The target is the polymerase nucleotidyl transferase domain-containing protein from an unclassified Arcobacter, possibly a single domain of it.

Target sequence: MEKELLNKIKIEKQKLLEDGFKIIGVFGSYATNTQTKDSDIDLLYDIEPTFVKKYAGFEAFSRLSEIKESLQKSLNLKVDISTIDNNSTTFKKYALKDVVYV

Starting minibinder sequence: SYLDRLRRFLADYPDSVRERIVDVAEKLQRASPDEVAAILDEANADDPDARRARLRRVGDDEYFVKMTVVIDGHRFLTLIYIGDGRVLALIPLQ

All structures and binding effects described here are computed predictions, with no experimental measurement behind them.

## Mutant 1: R5G

Arg5, in the binder's first helix, packs against target Phe58 and forms a salt bridge with target Glu59. Replacing it with glycine leaves predicted binding essentially unchanged, so the starting sequence remains the working design. Gly5 only grazes Phe58, while binder Glu62 gains a salt bridge to target Lys53. The bridge to Glu59 appears dispensable.

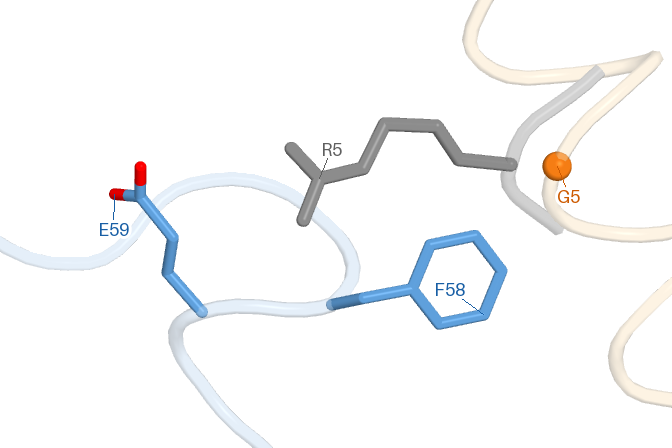
R5G beside target Phe58 and Glu59, with the old side chain gray, the new one orange and target residues blue. Dashes in these pictures mark polar contacts in a single prediction; the text counts only contacts that most of the models share.

## Mutant 2: F9Y+L79F

Binder Phe9, in the first helix, rests on target Phe58 and Phe61, and Leu79, in the third strand, on target Ile47 and Val52. The double mutant underperforms in silico and is set aside. Both new residues keep those partners, but binder Phe64 loses touch with target Glu48. The added hydroxyl or the bulkier ring may disturb the fit, though their effects cannot be separated.

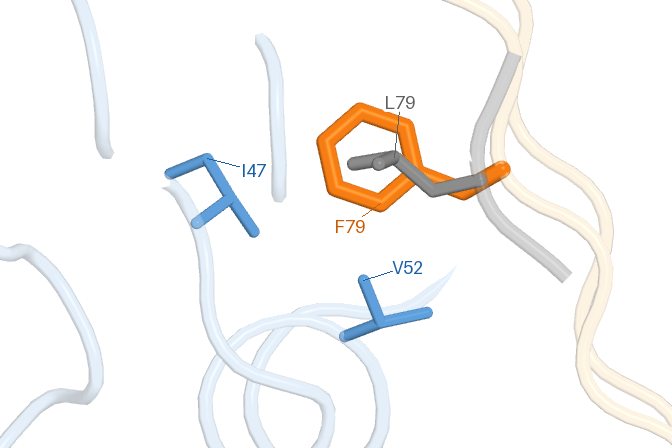
L79F with target Ile47 and Val52.

## Mutant 3: L77N

Leu77, in the binder's third strand, only brushes target Tyr45, Ile47, Thr83 and Asp85. With asparagine there, the mutant is far inferior by the score and is discarded. No reliable binding pose emerges. Burying a polar amide may be costly here, or leucine may support the binder's own sheet. Light contact evidently does not make a position safe to change.

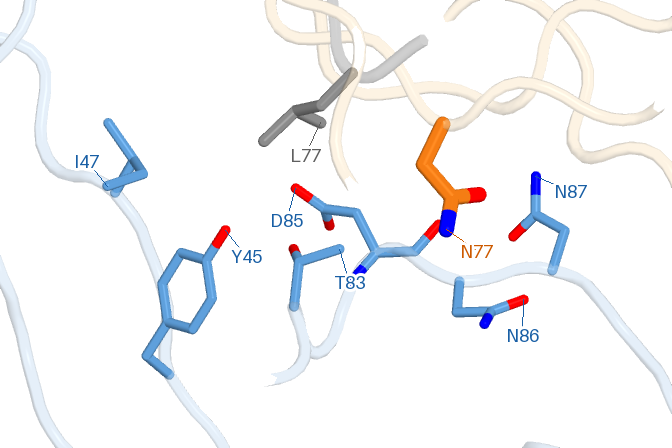
L77N with target Tyr45, Ile47, Thr83, Asp85, Asn86 and Asn87.

## Mutant 4: T68V

Thr68, in the binder's second strand, hydrogen-bonds to the backbone of target Asp85 and packs against target Asn87. Valine is predicted to boost binding, and this mutant becomes the working design.

Val68 packs against Asp85. Elsewhere, binder Val58 reaches target Pro49 and binder Phe64 reaches target Ile47, while binder Leu93 leaves target Thr83. Valine has nearly threonine's shape, with a methyl in place of the hydroxyl. A plausible reading is that the hydrogen bond did not repay the cost of stripping water from that hydroxyl.

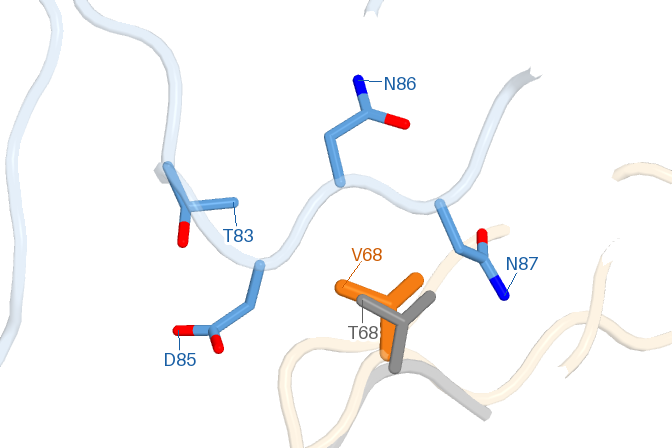
T68V with target Thr83, Asp85, Asn86 and Asn87.

## Mutant 5: R5K+V68T

In the working design, binder Arg5 lies against target Phe58 and binder Val68 against target Asp85. When both are substituted, the modelled interaction gets weaker, and the pair is dropped.

Lys5 still touches Phe58, and Thr68 recovers its earlier contacts with Asp85 and Asn87. Binder Leu77 and Leu93 now pack on target Asp85 and Thr83 respectively, but binder Ile91 loses target Phe61. Since position 5 tolerated even glycine, threonine is the likelier cause, though this pair alone cannot show it.

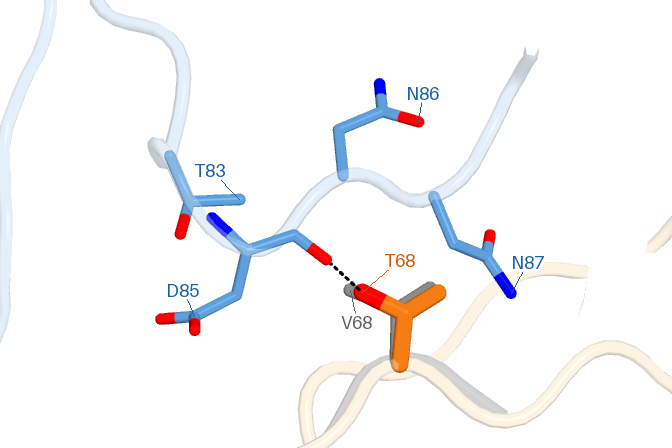
V68T with target Thr83, Asp85, Asn86 and Asn87.

## Mutant 6: D12G+V87K

Binder Asp12 sits in a loop without lasting target contact, and Val87, in the fourth strand, packs against target Val52 and Ala56. This mutant outperforms the working design in silico by a wide margin and takes its place.

Gly12 stays clear of the target, and Lys87 keeps valine's partners. Binder Leu79 gains target Phe51, while binder Phe64 gives up target Ile47. These modest shifts do not explain so large a gain. Lysine's long hydrocarbon stem may pack while its charge stays in water, and glycine may relax the loop, but neither substitution can be credited alone.

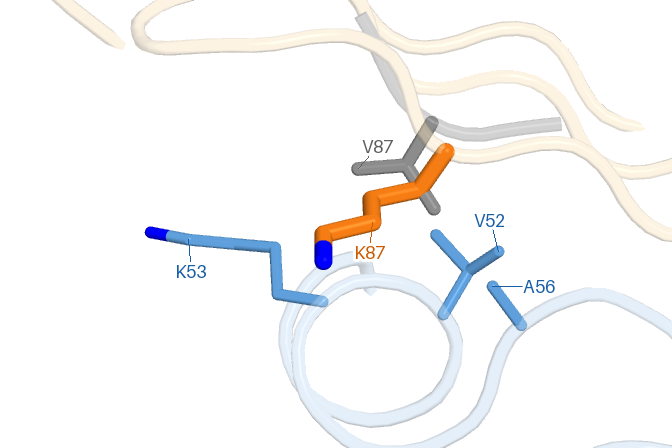
V87K with target Val52, Lys53 and Ala56.

## Mutant 7: M67L

Met67, in the binder's second strand, has no persistent partner on the target. The leucine mutant performs about equally in silico and is not retained. Leu67 also makes no steady contact, and binder Asp49 loses its hydrogen bond to the backbone of target Thr89 without an evident penalty.

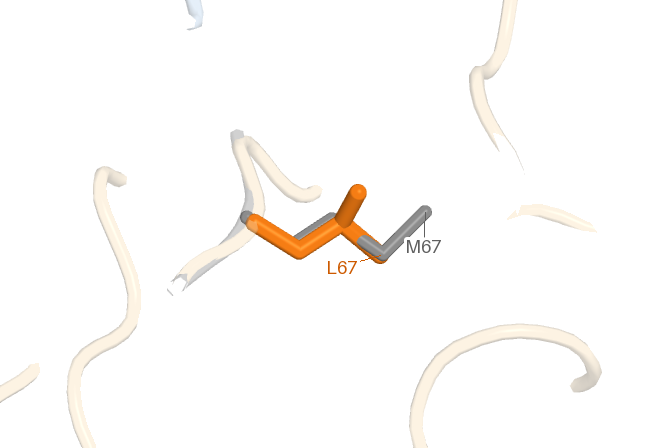
M67L, with no target residue close enough to draw.

## Mutant 8: E62S

Glu62, in the binder's second strand, forms a salt bridge with target Lys53. With serine, the modelled interaction is about as strong, so glutamate stays. Ser62 has no stable target contact. The lost bridge probably contributes little, as is common when water competes for both charges.

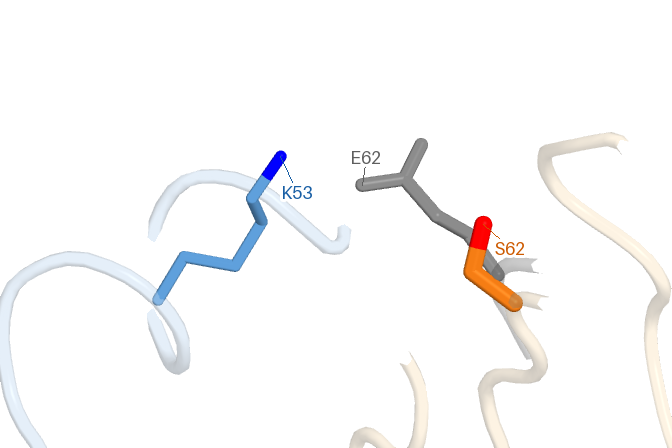
E62S with target Lys53.

## Mutant 9: H74F

Binder His74, in the third strand, makes no sustained contact with the target. Phenylalanine is equivalent by the score and is not adopted. Its ring finds no partner either, so the extra hydrophobicity presumably has nothing to act on.

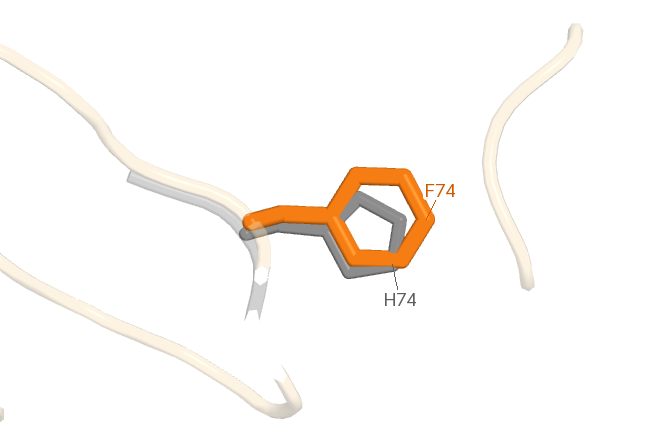
H74F, with no target residue within drawing range.

## Mutant 10: D15A

Asp15 lies in the binder's second helix, off the interface. Alanine is predicted to leave binding much as it is, and the working design stands. Ala15 is likewise out of contact, suggesting that this charge matters little to the target.

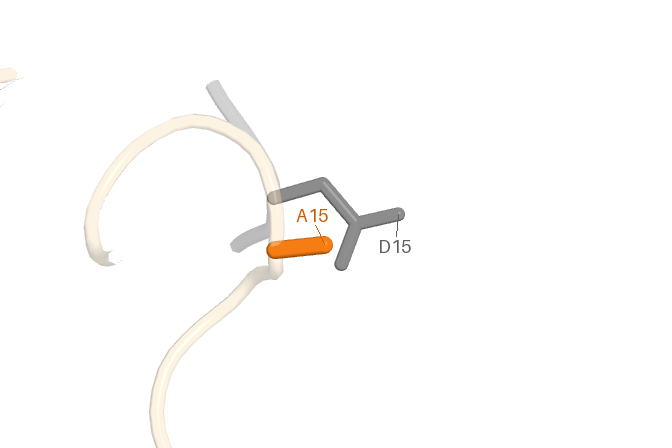
D15A, with no target residue near enough to show.

## Mutant 11: I91V

Ile91, in the binder's fourth strand, packs against target Ala60, Phe61 and Leu64. The valine mutant ties with the working design in silico, and isoleucine is kept. The shorter Val91 holds Ala60 and Phe61 but no longer reaches Leu64, which suggests that this last contact is optional.

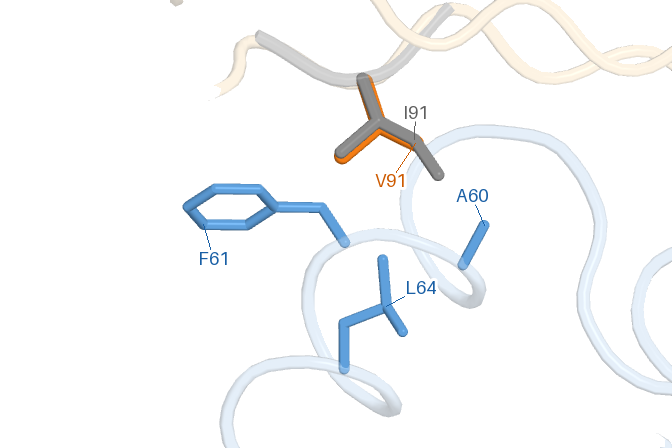
I91V with target Ala60, Phe61 and Leu64.

## Mutant 12: F9I

Binder Phe9 leans on the rings of target Phe58 and Phe61. Isoleucine makes little difference to predicted binding and is not carried forward. Ile9 keeps only Phe58, while binder Asp49 adds packing against target Thr89. A nonaromatic, hydrophobic side chain seems sufficient here.

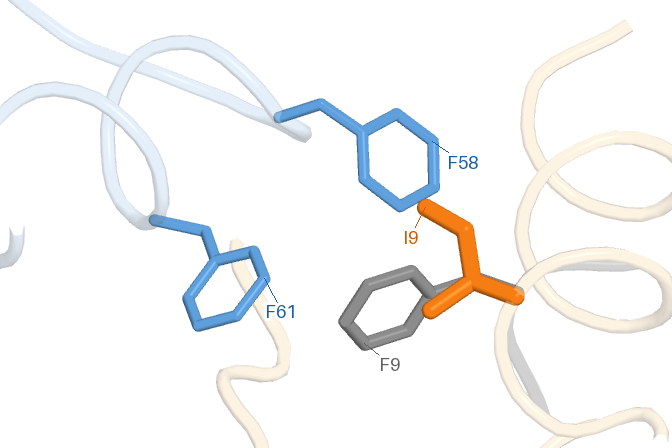
F9I with target Phe58 and Phe61.

## Mutant 13: K66L+Y81R

Lys66, in the binder's second strand, forms salt bridges with target Asp46 and Asp85 and packs against Ile47 and Asp85. Tyr81, in the third strand, lies against target Lys53. Together, the substitutions are predicted to diminish binding sharply, and they are rejected.

The mutant cannot be placed on the target with confidence. Leucine would leave the aspartates without their counter-charge, and arginine would bring a positive charge beside Lys53. Either or both could be responsible.

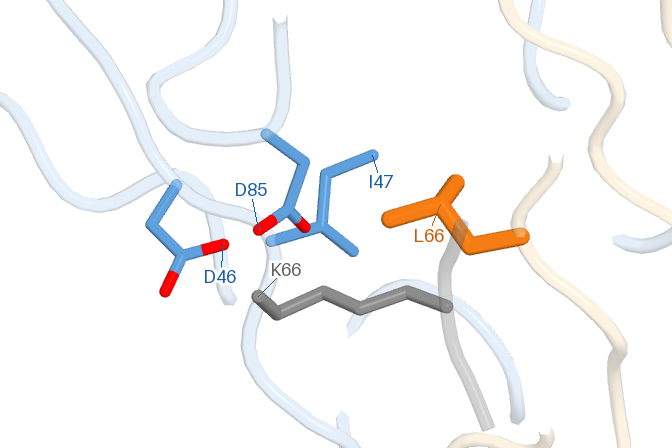
K66L with target Asp46, Ile47 and Asp85.

## Mutant 14: A25G+Y81F

Binder Ala25, in the second helix, has no regular target contact, whereas binder Tyr81 rests on target Lys53. The modelled interaction holds steady, and neither substitution is kept. Gly25 remains out of contact, and Phe81 packs against target Val52 as well as Lys53. The tyrosine hydroxyl appears unnecessary.

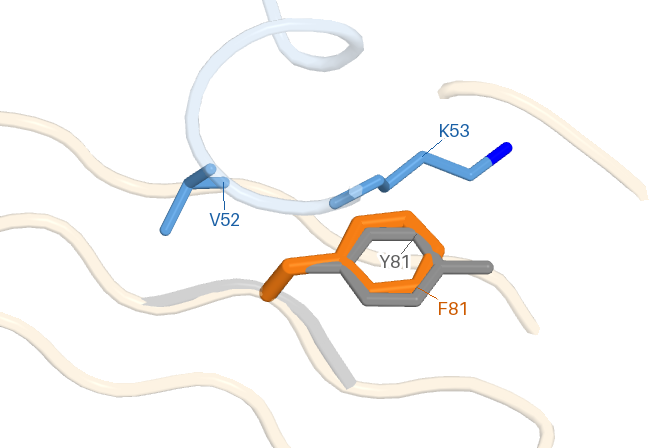
Y81F with target Val52 and Lys53.

## Mutant 15: Q94N

Gln94, the binder's C-terminal residue, does not steadily engage the target. Asparagine is comparable by the score, leaving the working design as it is. The shorter amide finds no partner either, as might be expected of a loose chain end.

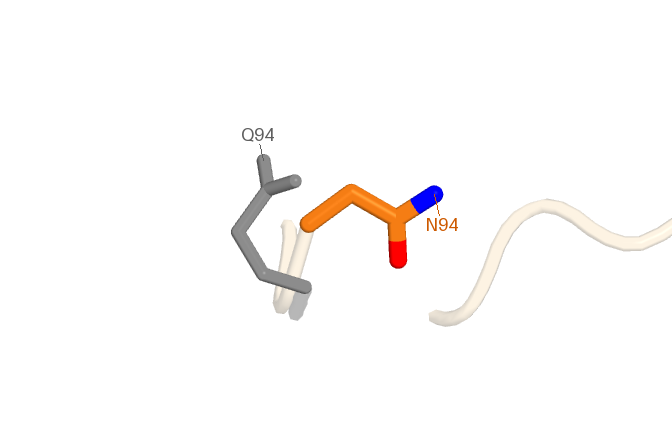
Q94N, with no target residue close enough to appear.

## Mutant 16: Y81W

Binder Tyr81 packs against target Lys53. Tryptophan neither raises nor lowers predicted binding appreciably, so tyrosine stays. Trp81 touches the same lysine. Each aromatic ring tried here seems able to cover that side chain, with no reward for extra size.

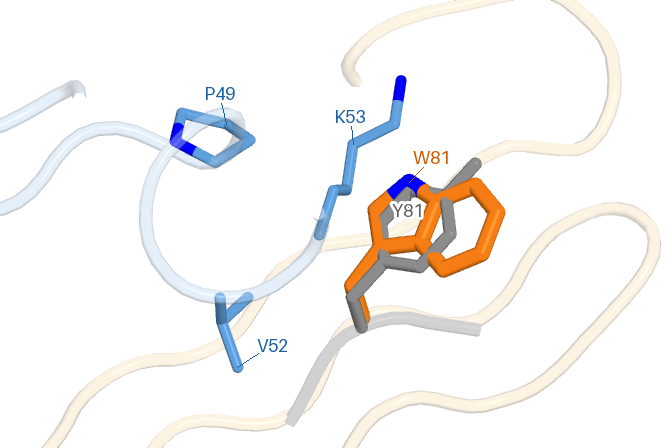
Y81W with target Pro49, Val52 and Lys53.

## Mutant 17: V68T

Binder Val68 packs against target Asp85, and this time it is the only residue changed. The threonine mutant underperforms in silico, and valine is retained.

Thr68 again hydrogen-bonds to the Asp85 backbone, and binder Leu93 returns to target Thr83. However, binder Leu79 loses target Phe51, and binder Asp49 loses its bond to the backbone of target Thr89. The isolated reversal supports the inference that a nonpolar group suits this spot better than a hydroxyl.

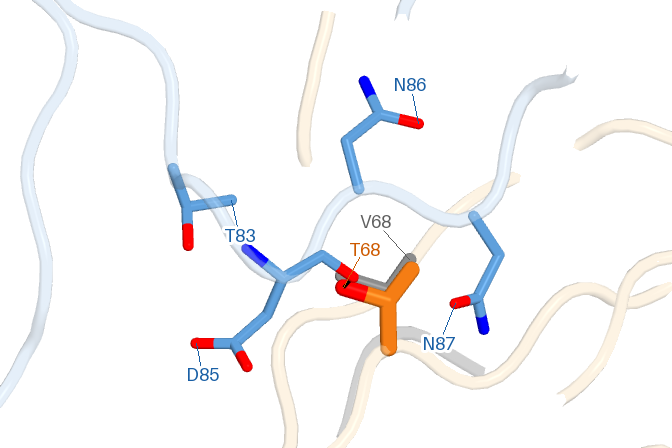
V68T with target Thr83, Asp85, Asn86 and Asn87.

## Mutant 18: D49K

Asp49, in a binder loop, hydrogen-bonds to both the side chain and the backbone of target Thr89. With lysine, the modelled interaction gets weaker, so aspartate remains.

Lys49 keeps a hydrogen bond to Thr89 but loses the one to its backbone. That bond also vanished in M67L at no apparent cost, so charge may matter more. Binder Arg51 already sits near target Lys92, and another positive residue could add repulsion.

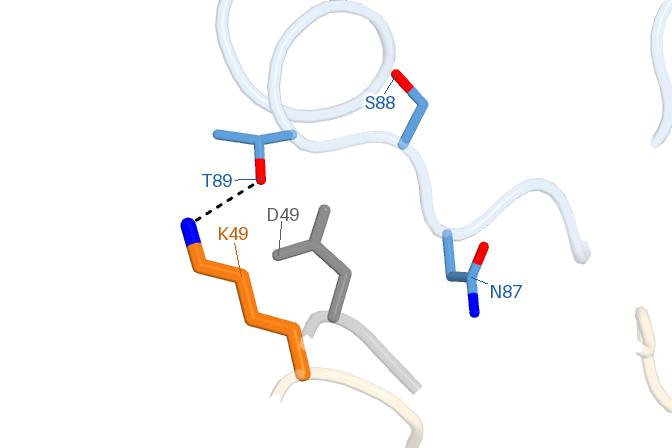
D49K with target Asn87, Ser88 and Thr89.

## The final design

The best design overall is mutant 6, which carries D12G+T68V+V87K. It is far superior to the start by the score, and its interface is predicted with confidence.

Final sequence: SYLDRLRRFLAGYPDSVRERIVDVAEKLQRASPDEVAAILDEANADDPDARRARLRRVGDDEYFVKMVVVIDGHRFLTLIYIGDGRKLALIPLQ

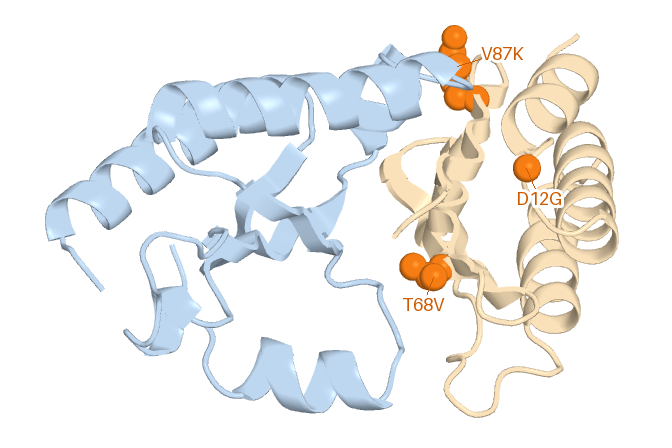
The final complex, with the target pale blue, the binder pale orange and the side chains that differ from the start as orange spheres.

## What the predictions favor

The predictions favor broad nonpolar packing. Binder Tyr2, Arg5, Leu6 and Phe9 gather around target Phe58, while Phe9, Ile91 and Pro92 cover target Phe61. Binder Val58, Phe64 and Leu79 pack along the target stretch from Ile47 to Val52, and binder Leu88 makes a backbone hydrogen bond with target Gly57.

On the binder, the models prefer valine to threonine at 68, leucine to asparagine at 77, and aspartate to lysine at 49. They support keeping Lys66 opposite the target's Asp46 and Asp85, and any of the aromatic rings tried at 81, although those positions suffered only when changed together. Gly12 and Lys87 are likewise favored as a pair.

The changes to avoid are polar side chains at 68 and 77, a positive charge at 49, and the combinations K66L+Y81R and F9Y+L79F. Little predicted gain comes from the individual substitutions tried away from the interface, and the salt bridges made by binder Arg5 and Glu62 appear expendable.